Side-chain changes in an antibody against an Ig-like domain

The binder covered a mostly loop-built surface on an Ig-like domain-containing protein from Archelosauria, where aromatic and polar side chains lay beside short stretches of strand.

Target sequence: MWMLPLWLWILFPGCVAVTGPRMVTGPEGGSVSVTCSYNWGYEMNGKFWCRKRSSVRCSDGFIIRTSGSEAKVQKGRFSIQDNHSLRVFTATMKNLTETDAGTYHCGVVINSWSDPRHAVEVIVSPAPRTATSTSCSWSA

Starting antibody Fv: VH: QVQLVESGGGLVKPGGSLRLSCVSSGFIVSKSLMSWVRQAPGGGLEWVANIYGDDSPDYYVDSVKGRFTSSRDNTKNSLFLQLNSLRAEDTGIYYCTRVHQGDINWGQGTLVTVSS VL: DVVLTQSPLSLPVILGQPASISCRSSQSLVNNLGENDLNWFQQRPGQSPRRLIYKASNRDSGVPERFSGSGSGTDFTLEISRVEAEDVGIYYCMQTVGVPPTFGQGTKVEIK

This is the structural model for those sequences.
Amino acid sequence: MWMLPLWLWILFPGCVAVTGPRMVTGPEGGSVSVTCSYNWGYEMNGKFWCRKRSSVRCSDGFIIRTSGSEAKVQKGRFSIQDNHSLRVFTATMKNLTETDAGTYHCGVVINSWSDPRHAVEVIVSPAPRTATSTSCSWSA
Amino acid sequence: QVQLVESGGGLVKPGGSLRLSCVSSGFIVSKSLMSWVRQAPGGGLEWVANIYGDDSPDYYVDSVKGRFTSSRDNTKNSLFLQLNSLRAEDTGIYYCTRVHQGDINWGQGTLVTVSS
Amino acid sequence: DVVLTQSPLSLPVILGQPASISCRSSQSLVNNLGENDLNWFQQRPGQSPRRLIYKASNRDSGVPERFSGSGSGTDFTLEISRVEAEDVGIYYCMQTVGVPPTFGQGTKVEIK
């Protein structure tokens, strides 16, 4: 009976440490922001945004991460910022391209092996058409 | 092994000052939510201060705002609470706490007595 | 601030008998993840508080099975199925939905 499924497995499967949107959409050339929530006690942990490789791994490490403070971190077209009192963090991707579409993780840095994370599907929509006075004439 | 050891409590007159220290071992202070919690003589517990980091404002309960200043020294793995303009109602046991990955640890507490 | 009200404030018990402590919140303790951010602490005489229950119903590591928590939203209960001598002390509920965390007034459990 070394596999006691009830008391050990009940204690682990119901414990969610990070959650967020299932899907976000942003236009090509525009931006998208993803806000993820975390449990009490993870305020001082770094928060991360990465491209999914598997359910437990990032494809090329963290795209961007916080240090555990609320200081906004900016790295090129990516940014991330934590809010301790609301227990949320927001990752932003600017200047979206079609290759940015895919599944990402938002999560909490613990030890790189079992960092709690939430999968977010990023959809990149076609760029909005630039409207001009001649464009309106065409409709007529 | 996680350990938190408070010191610096004592007897002081109203309007006086004390500096409390919390020396920690078995974990990295900069990677934990560090806090001060006090217990009044009647048993009531009150969350007094949270330390969020160098760039973030620390939280203080309204009754101590402007009088207490909390800080940490990551090179000494230590947490500090400067208690200024002390009042009788500040009397109590002051605990240093660590919150990390859903776990909470308490020190043994240090007694602060404010009496004329 | 979130106000937690415990009942009773004093609870004399008989060894081997059950005991029950209530905690009522002034507002919902459901967090952004849909979980109840209510904790139960035990403080034995002369000791620091020790967490027994987190997220309303989960026993912390090393906590005996005789302790159980229940409830949701605004009403919560800590139960001790069979009181032992080492269970003497003050029991507190604590919420972490808001800042600051706040505690109930405490319930003193003592053997008759």

That surface included the target's Val16 to Thr19, Ser37 to Met44, Glu70 and His84 to Arg87. Numbering is sequential along each chain, and residues without a heavy-chain or light-chain label belong to the target. All structures and effects on binding were a prediction model's estimates, presumably reasonable but never measured. Each mutant was built on, and compared with, the current lead, initially the starting design.

1. Heavy-chain S30G with light-chain P101E ranked better and became the current lead. In CDR-L3, proline had only grazed Trp40, whereas glutamate hydrogen-bonded to it, plausibly as an acceptor for the indole NH. The CDR-H1 glycine, like serine, just brushed Met44. Elsewhere, heavy-chain Asp55 gained a hydrogen bond to Ser69 and heavy-chain Gly102 a backbone bond to Trp40, while light-chain Asp37 lost its salt bridge with Arg87.

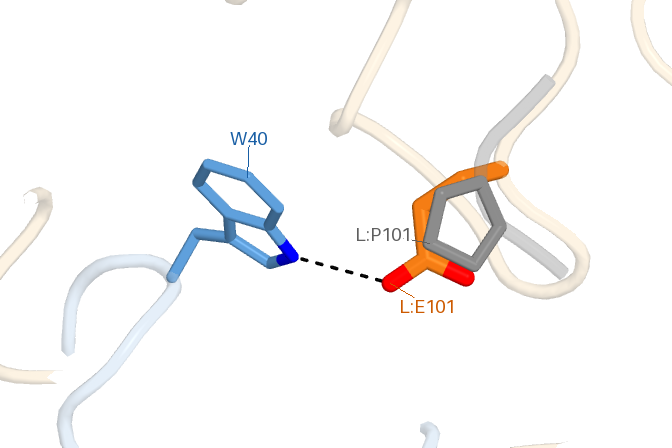
Light-chain P101E beside Trp40, with the old side chain gray, the new one orange and target residues blue. In every panel, a dashed line is a polar contact in that particular model; the discussion ignores those that don't recur across predictions.

2. Light-chain N58Y, G98E and E101D were computed to be unfavorable together. The CDR-L2 tyrosine made new contacts with Gly14, and the Arg87 salt bridge returned. However, the CDR-L3 glutamate at 98 found no stable partner, and aspartate at 101 lost the hydrogen bond to Trp40, probably because it was one methylene too short.

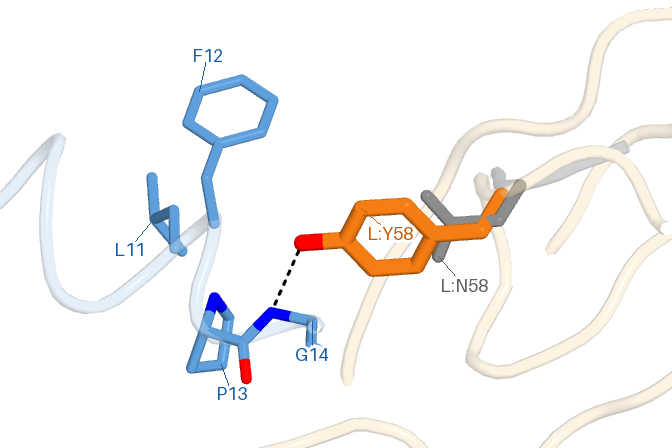
Light-chain N58Y near target residues Leu11 to Gly14.

3. Heavy-chain V99A with light-chain D37S ranked worse. Alanine in CDR-H3 still lay against Trp40, though with less nonpolar surface to offer, and serine in CDR-L1 gave up marginal contacts with Asn39 and Arg87. Hydrogen bonds from heavy-chain Gly102 to Trp40 and from light-chain Lys55 to Asn39 also disappeared.

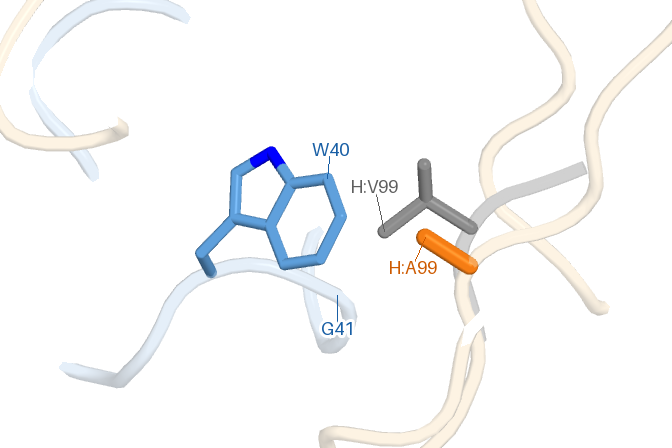
Heavy-chain V99A beside Trp40 and Gly41.

4. Heavy-chain L33F with light-chain N58S was computed to be neutral, leaving the current lead in place. Phenylalanine in CDR-H1 rested on Glu43, which leucine had hardly reached, while light-chain position 58 had no stable contact either way. Lost interactions with Ser69, Glu70 and Asn39 may have offset the added packing.

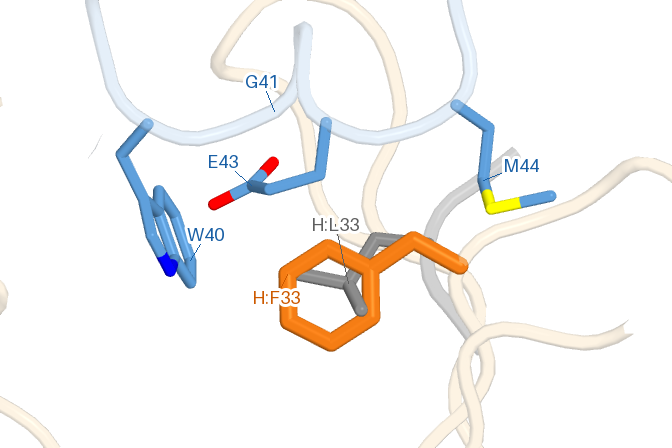
Heavy-chain L33F near Trp40, Gly41, Glu43 and Met44.

5. Heavy-chain S56G and Q101S with light-chain L33V ranked worse. Glycine in CDR-H2 gave up serine's hydrogen bonds to Glu70. The new CDR-H3 serine kept the backbone bond to Gly41 and traded packing on Tyr42 for hydrogen bonds to Tyr42 and Asn45. In CDR-L1, the shorter valine no longer reached Val16, Val18 or Asn39, suggesting that leucine better filled this broad patch.

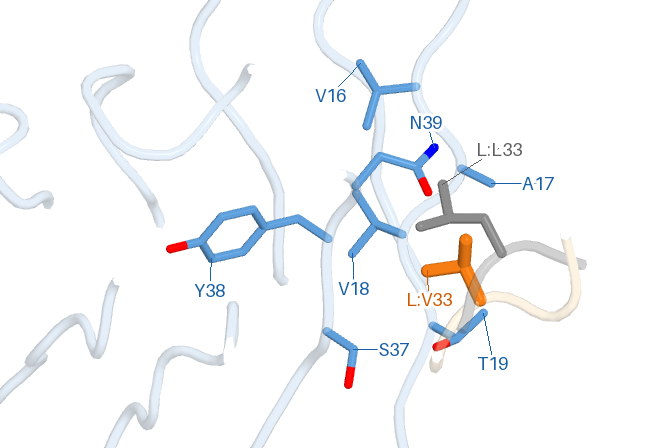
Light-chain L33V against target residues Val16 to Thr19 and Ser37 to Asn39.

6. The pairing of heavy-chain L33F and light-chain P100L was computed to be unfavorable. Phenylalanine again met Glu43, and neither residue at the CDR-L3 position engaged the target. Despite some new packing elsewhere, Trp40 lost contact with heavy-chain framework Trp47 and its bond to heavy-chain Gly102. Removing proline's rigidity may have disturbed the neighboring loops.

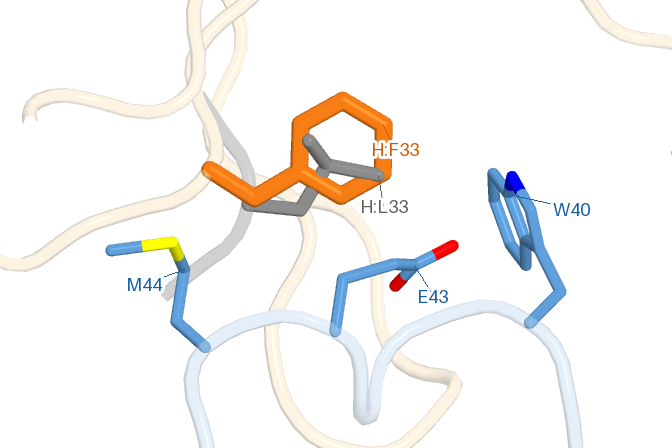
Heavy-chain L33F near Trp40, Glu43 and Met44.

7. Heavy-chain D55E with light-chain M94V ranked far worse. The CDR-H2 glutamate lost aspartate's hold on Ser69, and the CDR-L3 valine lost methionine's packing on Trp40. The binder shifted, shedding further contacts with Trp40, Asn39 and Glu70. A short, branched side chain probably could not match methionine's flexible reach.

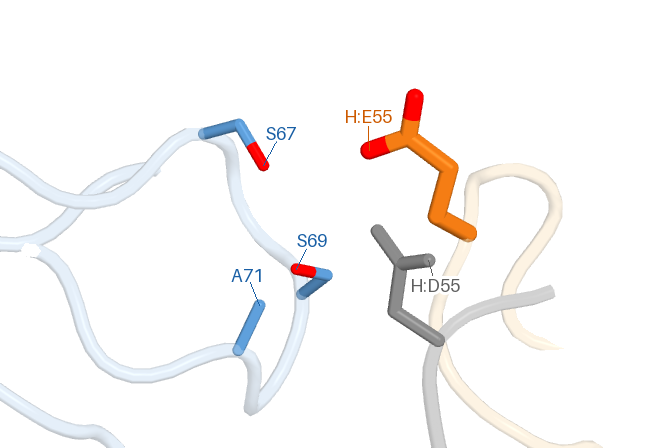
Heavy-chain D55E near Ser67, Ser69 and Ala71.

8. Heavy-chain S56A and V99L were jointly computed to be unfavorable. Alanine still touched Glu70 but lacked a hydroxyl for hydrogen bonding. Leucine contacted Gly41 as well as Trp40, yet heavy-chain Gly102 and Ile104 lost their interactions with Trp40. Both smaller and larger replacements at 99 had now accompanied loss of that backbone bond, suggesting that valine's size suited the space.

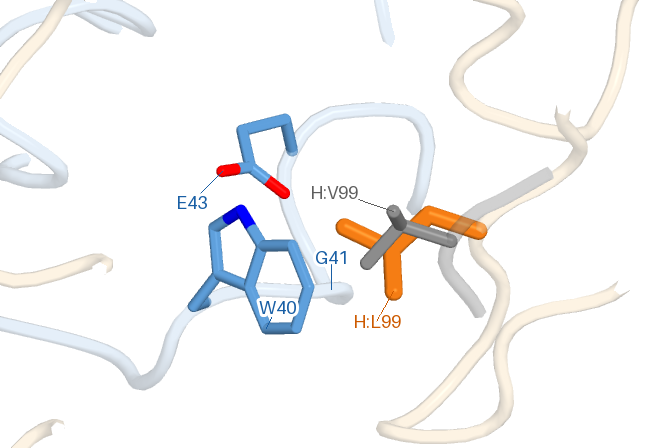
Heavy-chain V99L beside Trp40, Gly41 and Glu43.

9. Heavy-chain G30K and D55K with light-chain E35Q ranked better, and all three were carried forward. The CDR-L1 glutamine kept the hydrogen bond to Asn39 and added one to the Val16 backbone, plausibly because an amide can donate where a carboxylate cannot. Lysine at 30 only skimmed Met44, and lysine at 55 abandoned Ser69. That contact therefore seemed dispensable, pointing to M94V as the likelier problem in mutant 7.

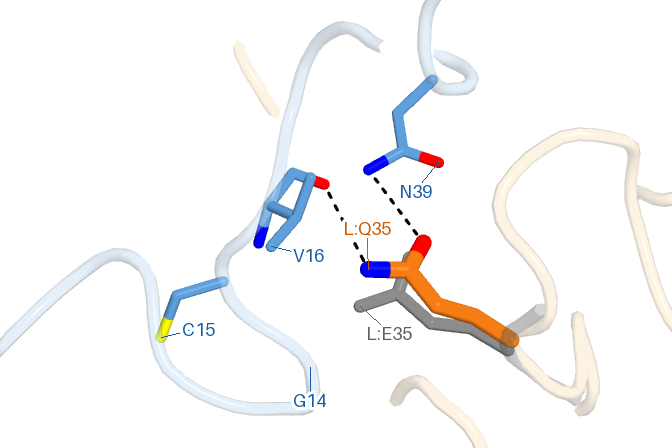
Light-chain E35Q near Gly14, Cys15, Val16 and Asn39.

10. Heavy-chain L33F, H100Q and Q101G ranked about level with the current lead and were not kept. Phenylalanine added its Glu43 contact, and position 100 remained at the fringe of Gly41 and Asn45. Glycine at 101 lost the packing on Tyr42 and Ile110 but preserved the backbone bond to Gly41, which required no side chain.

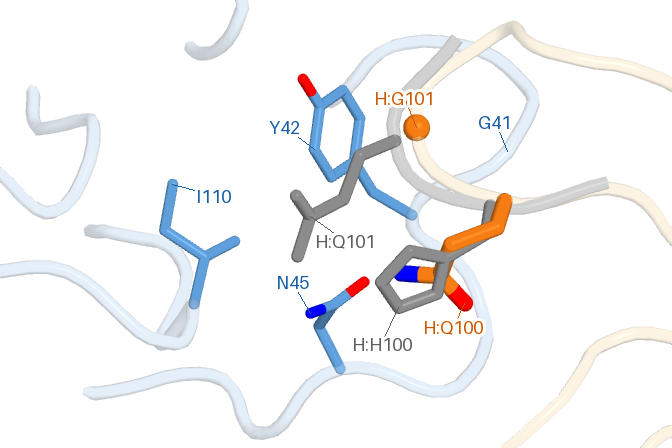
Heavy-chain Q101G and H100Q near Gly41, Tyr42, Asn45 and Ile110.

11. The combination of heavy-chain S32R, L33F and Y52F ranked worse. Arginine in CDR-H1 lost serine's faint contact with Met44, while phenylalanine at 33 lay against Gly41 and Glu43. In CDR-H2, phenylalanine at 52 kept tyrosine's contact with Met44 but exchanged His84 for Glu43. Light-chain Val99 also came away from Ser85.

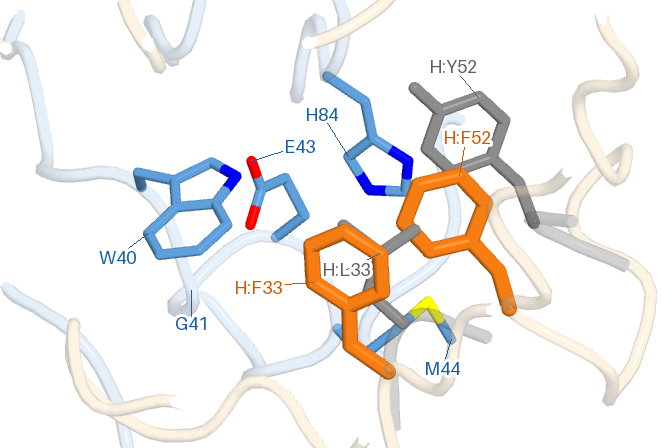
Heavy-chain Y52F and L33F among Trp40, Gly41, Glu43, Met44 and His84.

12. Heavy-chain L33F, Y52F and P57N were computed to be favorable, giving a new current lead. Both rings met Glu43, and the one at 52 retained Met44 and His84. In CDR-H2, proline had merely brushed Glu70, whereas asparagine packed on Glu70 and His84 and hydrogen-bonded to the histidine. Since mutant 11 shared both phenylalanines, the difference lay in adding P57N, omitting S32R, or both.

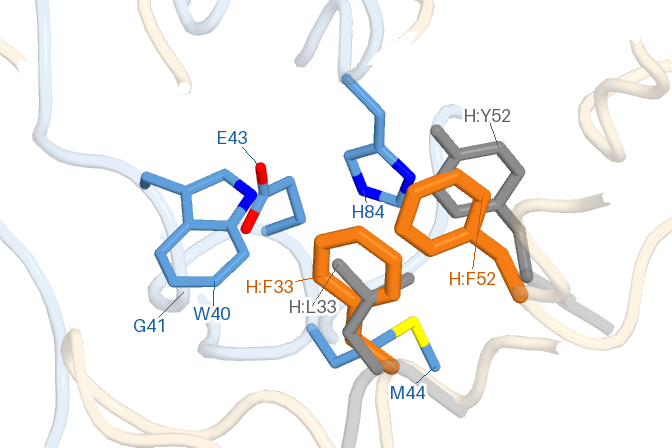
Heavy-chain Y52F and L33F among Trp40, Gly41, Glu43, Met44 and His84.

13. Heavy-chain S32M with light-chain E101D ranked far worse. Methionine did no more than serine at Met44, and heavy-chain Asn57 lost His84. As in mutant 2, aspartate forfeited the hydrogen bond to Trp40 while the Arg87 salt bridge returned, again suggesting that the bridge was poor compensation.

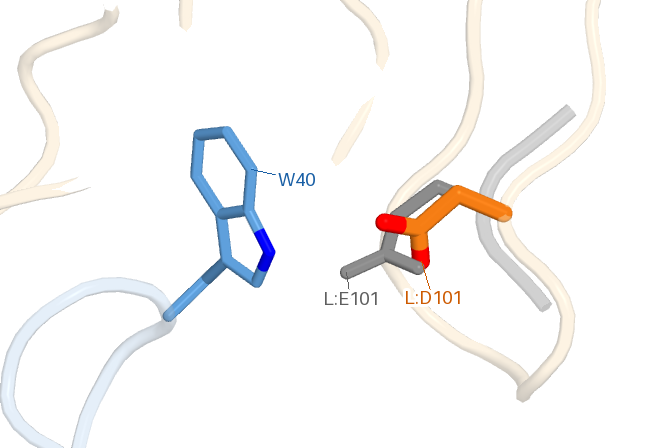
Light-chain E101D beside Trp40.

14. Light-chain N32H and G98L were computed to be unfavorable as a pair. Histidine in CDR-L1 reproduced asparagine's hydrogen bond and packing at Ser37, and leucine, like glycine, scarcely touched Arg87. The contacts did not explain this result.

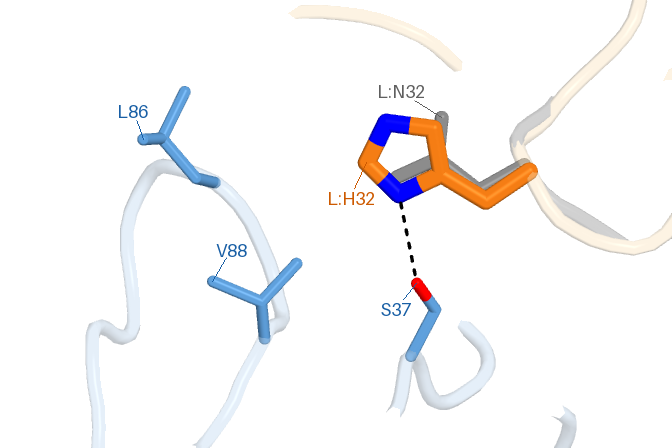
Light-chain N32H near Ser37, Leu86 and Val88.

15. With heavy-chain F52T and Q101S, the design ranked far worse. Threonine lost the ring's contacts with Glu43 and His84 and hardly reached Met44, probably being too small to span them. Serine bonded to Asn45 but gave up Tyr42. Heavy-chain Asn57 traded His84 for a hydrogen bond to Glu70, and heavy-chain Gly102 lost its bond to Trp40.

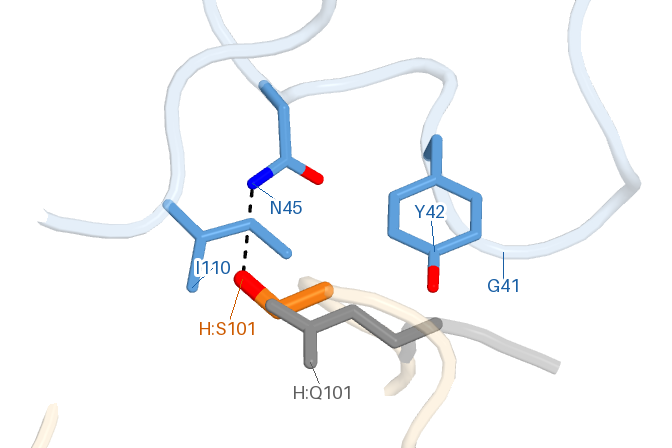
Heavy-chain Q101S near Gly41, Tyr42, Asn45 and Ile110.

16. Heavy-chain F52L with G102Y ranked better, and both were kept. Leucine released Glu43 but still spanned Met44 and His84, suggesting that nonpolar bulk sufficed without a ring. The CDR-H3 tyrosine preserved glycine's backbone bond to Trp40 and added packing on Asn39 and Trp40, although light-chain Asn31 and Leu33 lost their contacts with Asn39.

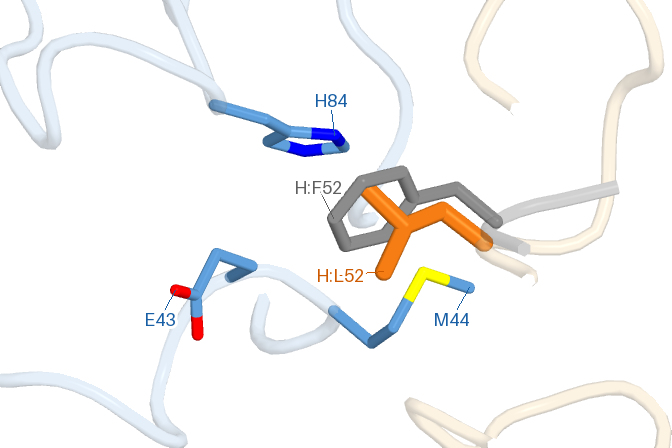
Heavy-chain F52L beside Glu43, Met44 and His84.

Mutant 16 was the best design overall, ranking far better than the start, with a confidently predicted interface. It carried heavy-chain S30K, L33F, Y52L, D55K, P57N and G102Y, and light-chain E35Q and P101E.

Final sequence: VH: QVQLVESGGGLVKPGGSLRLSCVSSGFIVKKSFMSWVRQAPGGGLEWVANILGDKSNDYYVDSVKGRFTSSRDNTKNSLFLQLNSLRAEDTGIYYCTRVHQYDINWGQGTLVTVSS VL: DVVLTQSPLSLPVILGQPASISCRSSQSLVNNLGQNDLNWFQQRPGQSPRRLIYKASNRDSGVPERFSGSGSGTDFTLEISRVEAEDVGIYYCMQTVGVPETFGQGTKVEIK

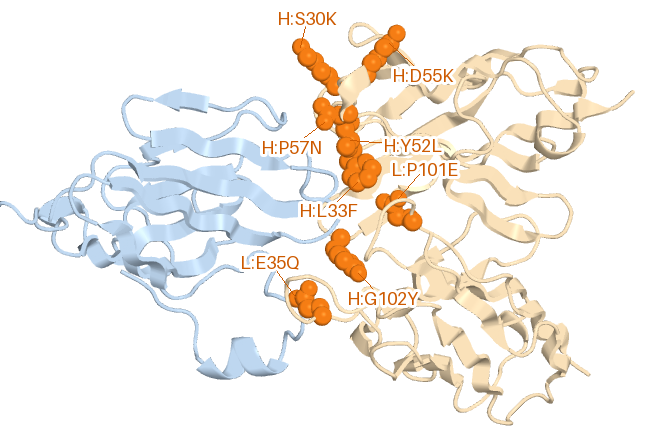
The final complex, with the target pale blue, the binder pale orange and side chains that differ from the start as orange spheres.

Because replacements came in groups, individual preferences remained inferences. The predictions favored, above all, enclosing Trp40: heavy-chain Trp47, Val99 and Tyr102 and light-chain Met94 and Thr96 packed around it, and light-chain Glu101 was long enough to hydrogen-bond to it. Backbone bonds from heavy-chain positions 101 and 102 held Gly41 and Trp40. Around this core, the predictions favored leucine at light-chain 33 across the Val16 to Thr19 patch, hydrogen-bond donors at light-chain 35 and 55 for Asn39, a sizable nonpolar residue at heavy-chain 52 for Met44 and His84, and small polar residues at heavy-chain 56 and 57 near Glu70.

The predictions disfavored designs that shortened light-chain Leu33, Met94 or Glu101, resized heavy-chain Val99, removed the hydroxyl of heavy-chain Ser56, placed threonine at heavy-chain 52, or enlarged heavy-chain Ser32 or light-chain Gly98. New contacts with Gly14 or Asn45, or a salt bridge with Arg87, did not make up for losses around Trp40.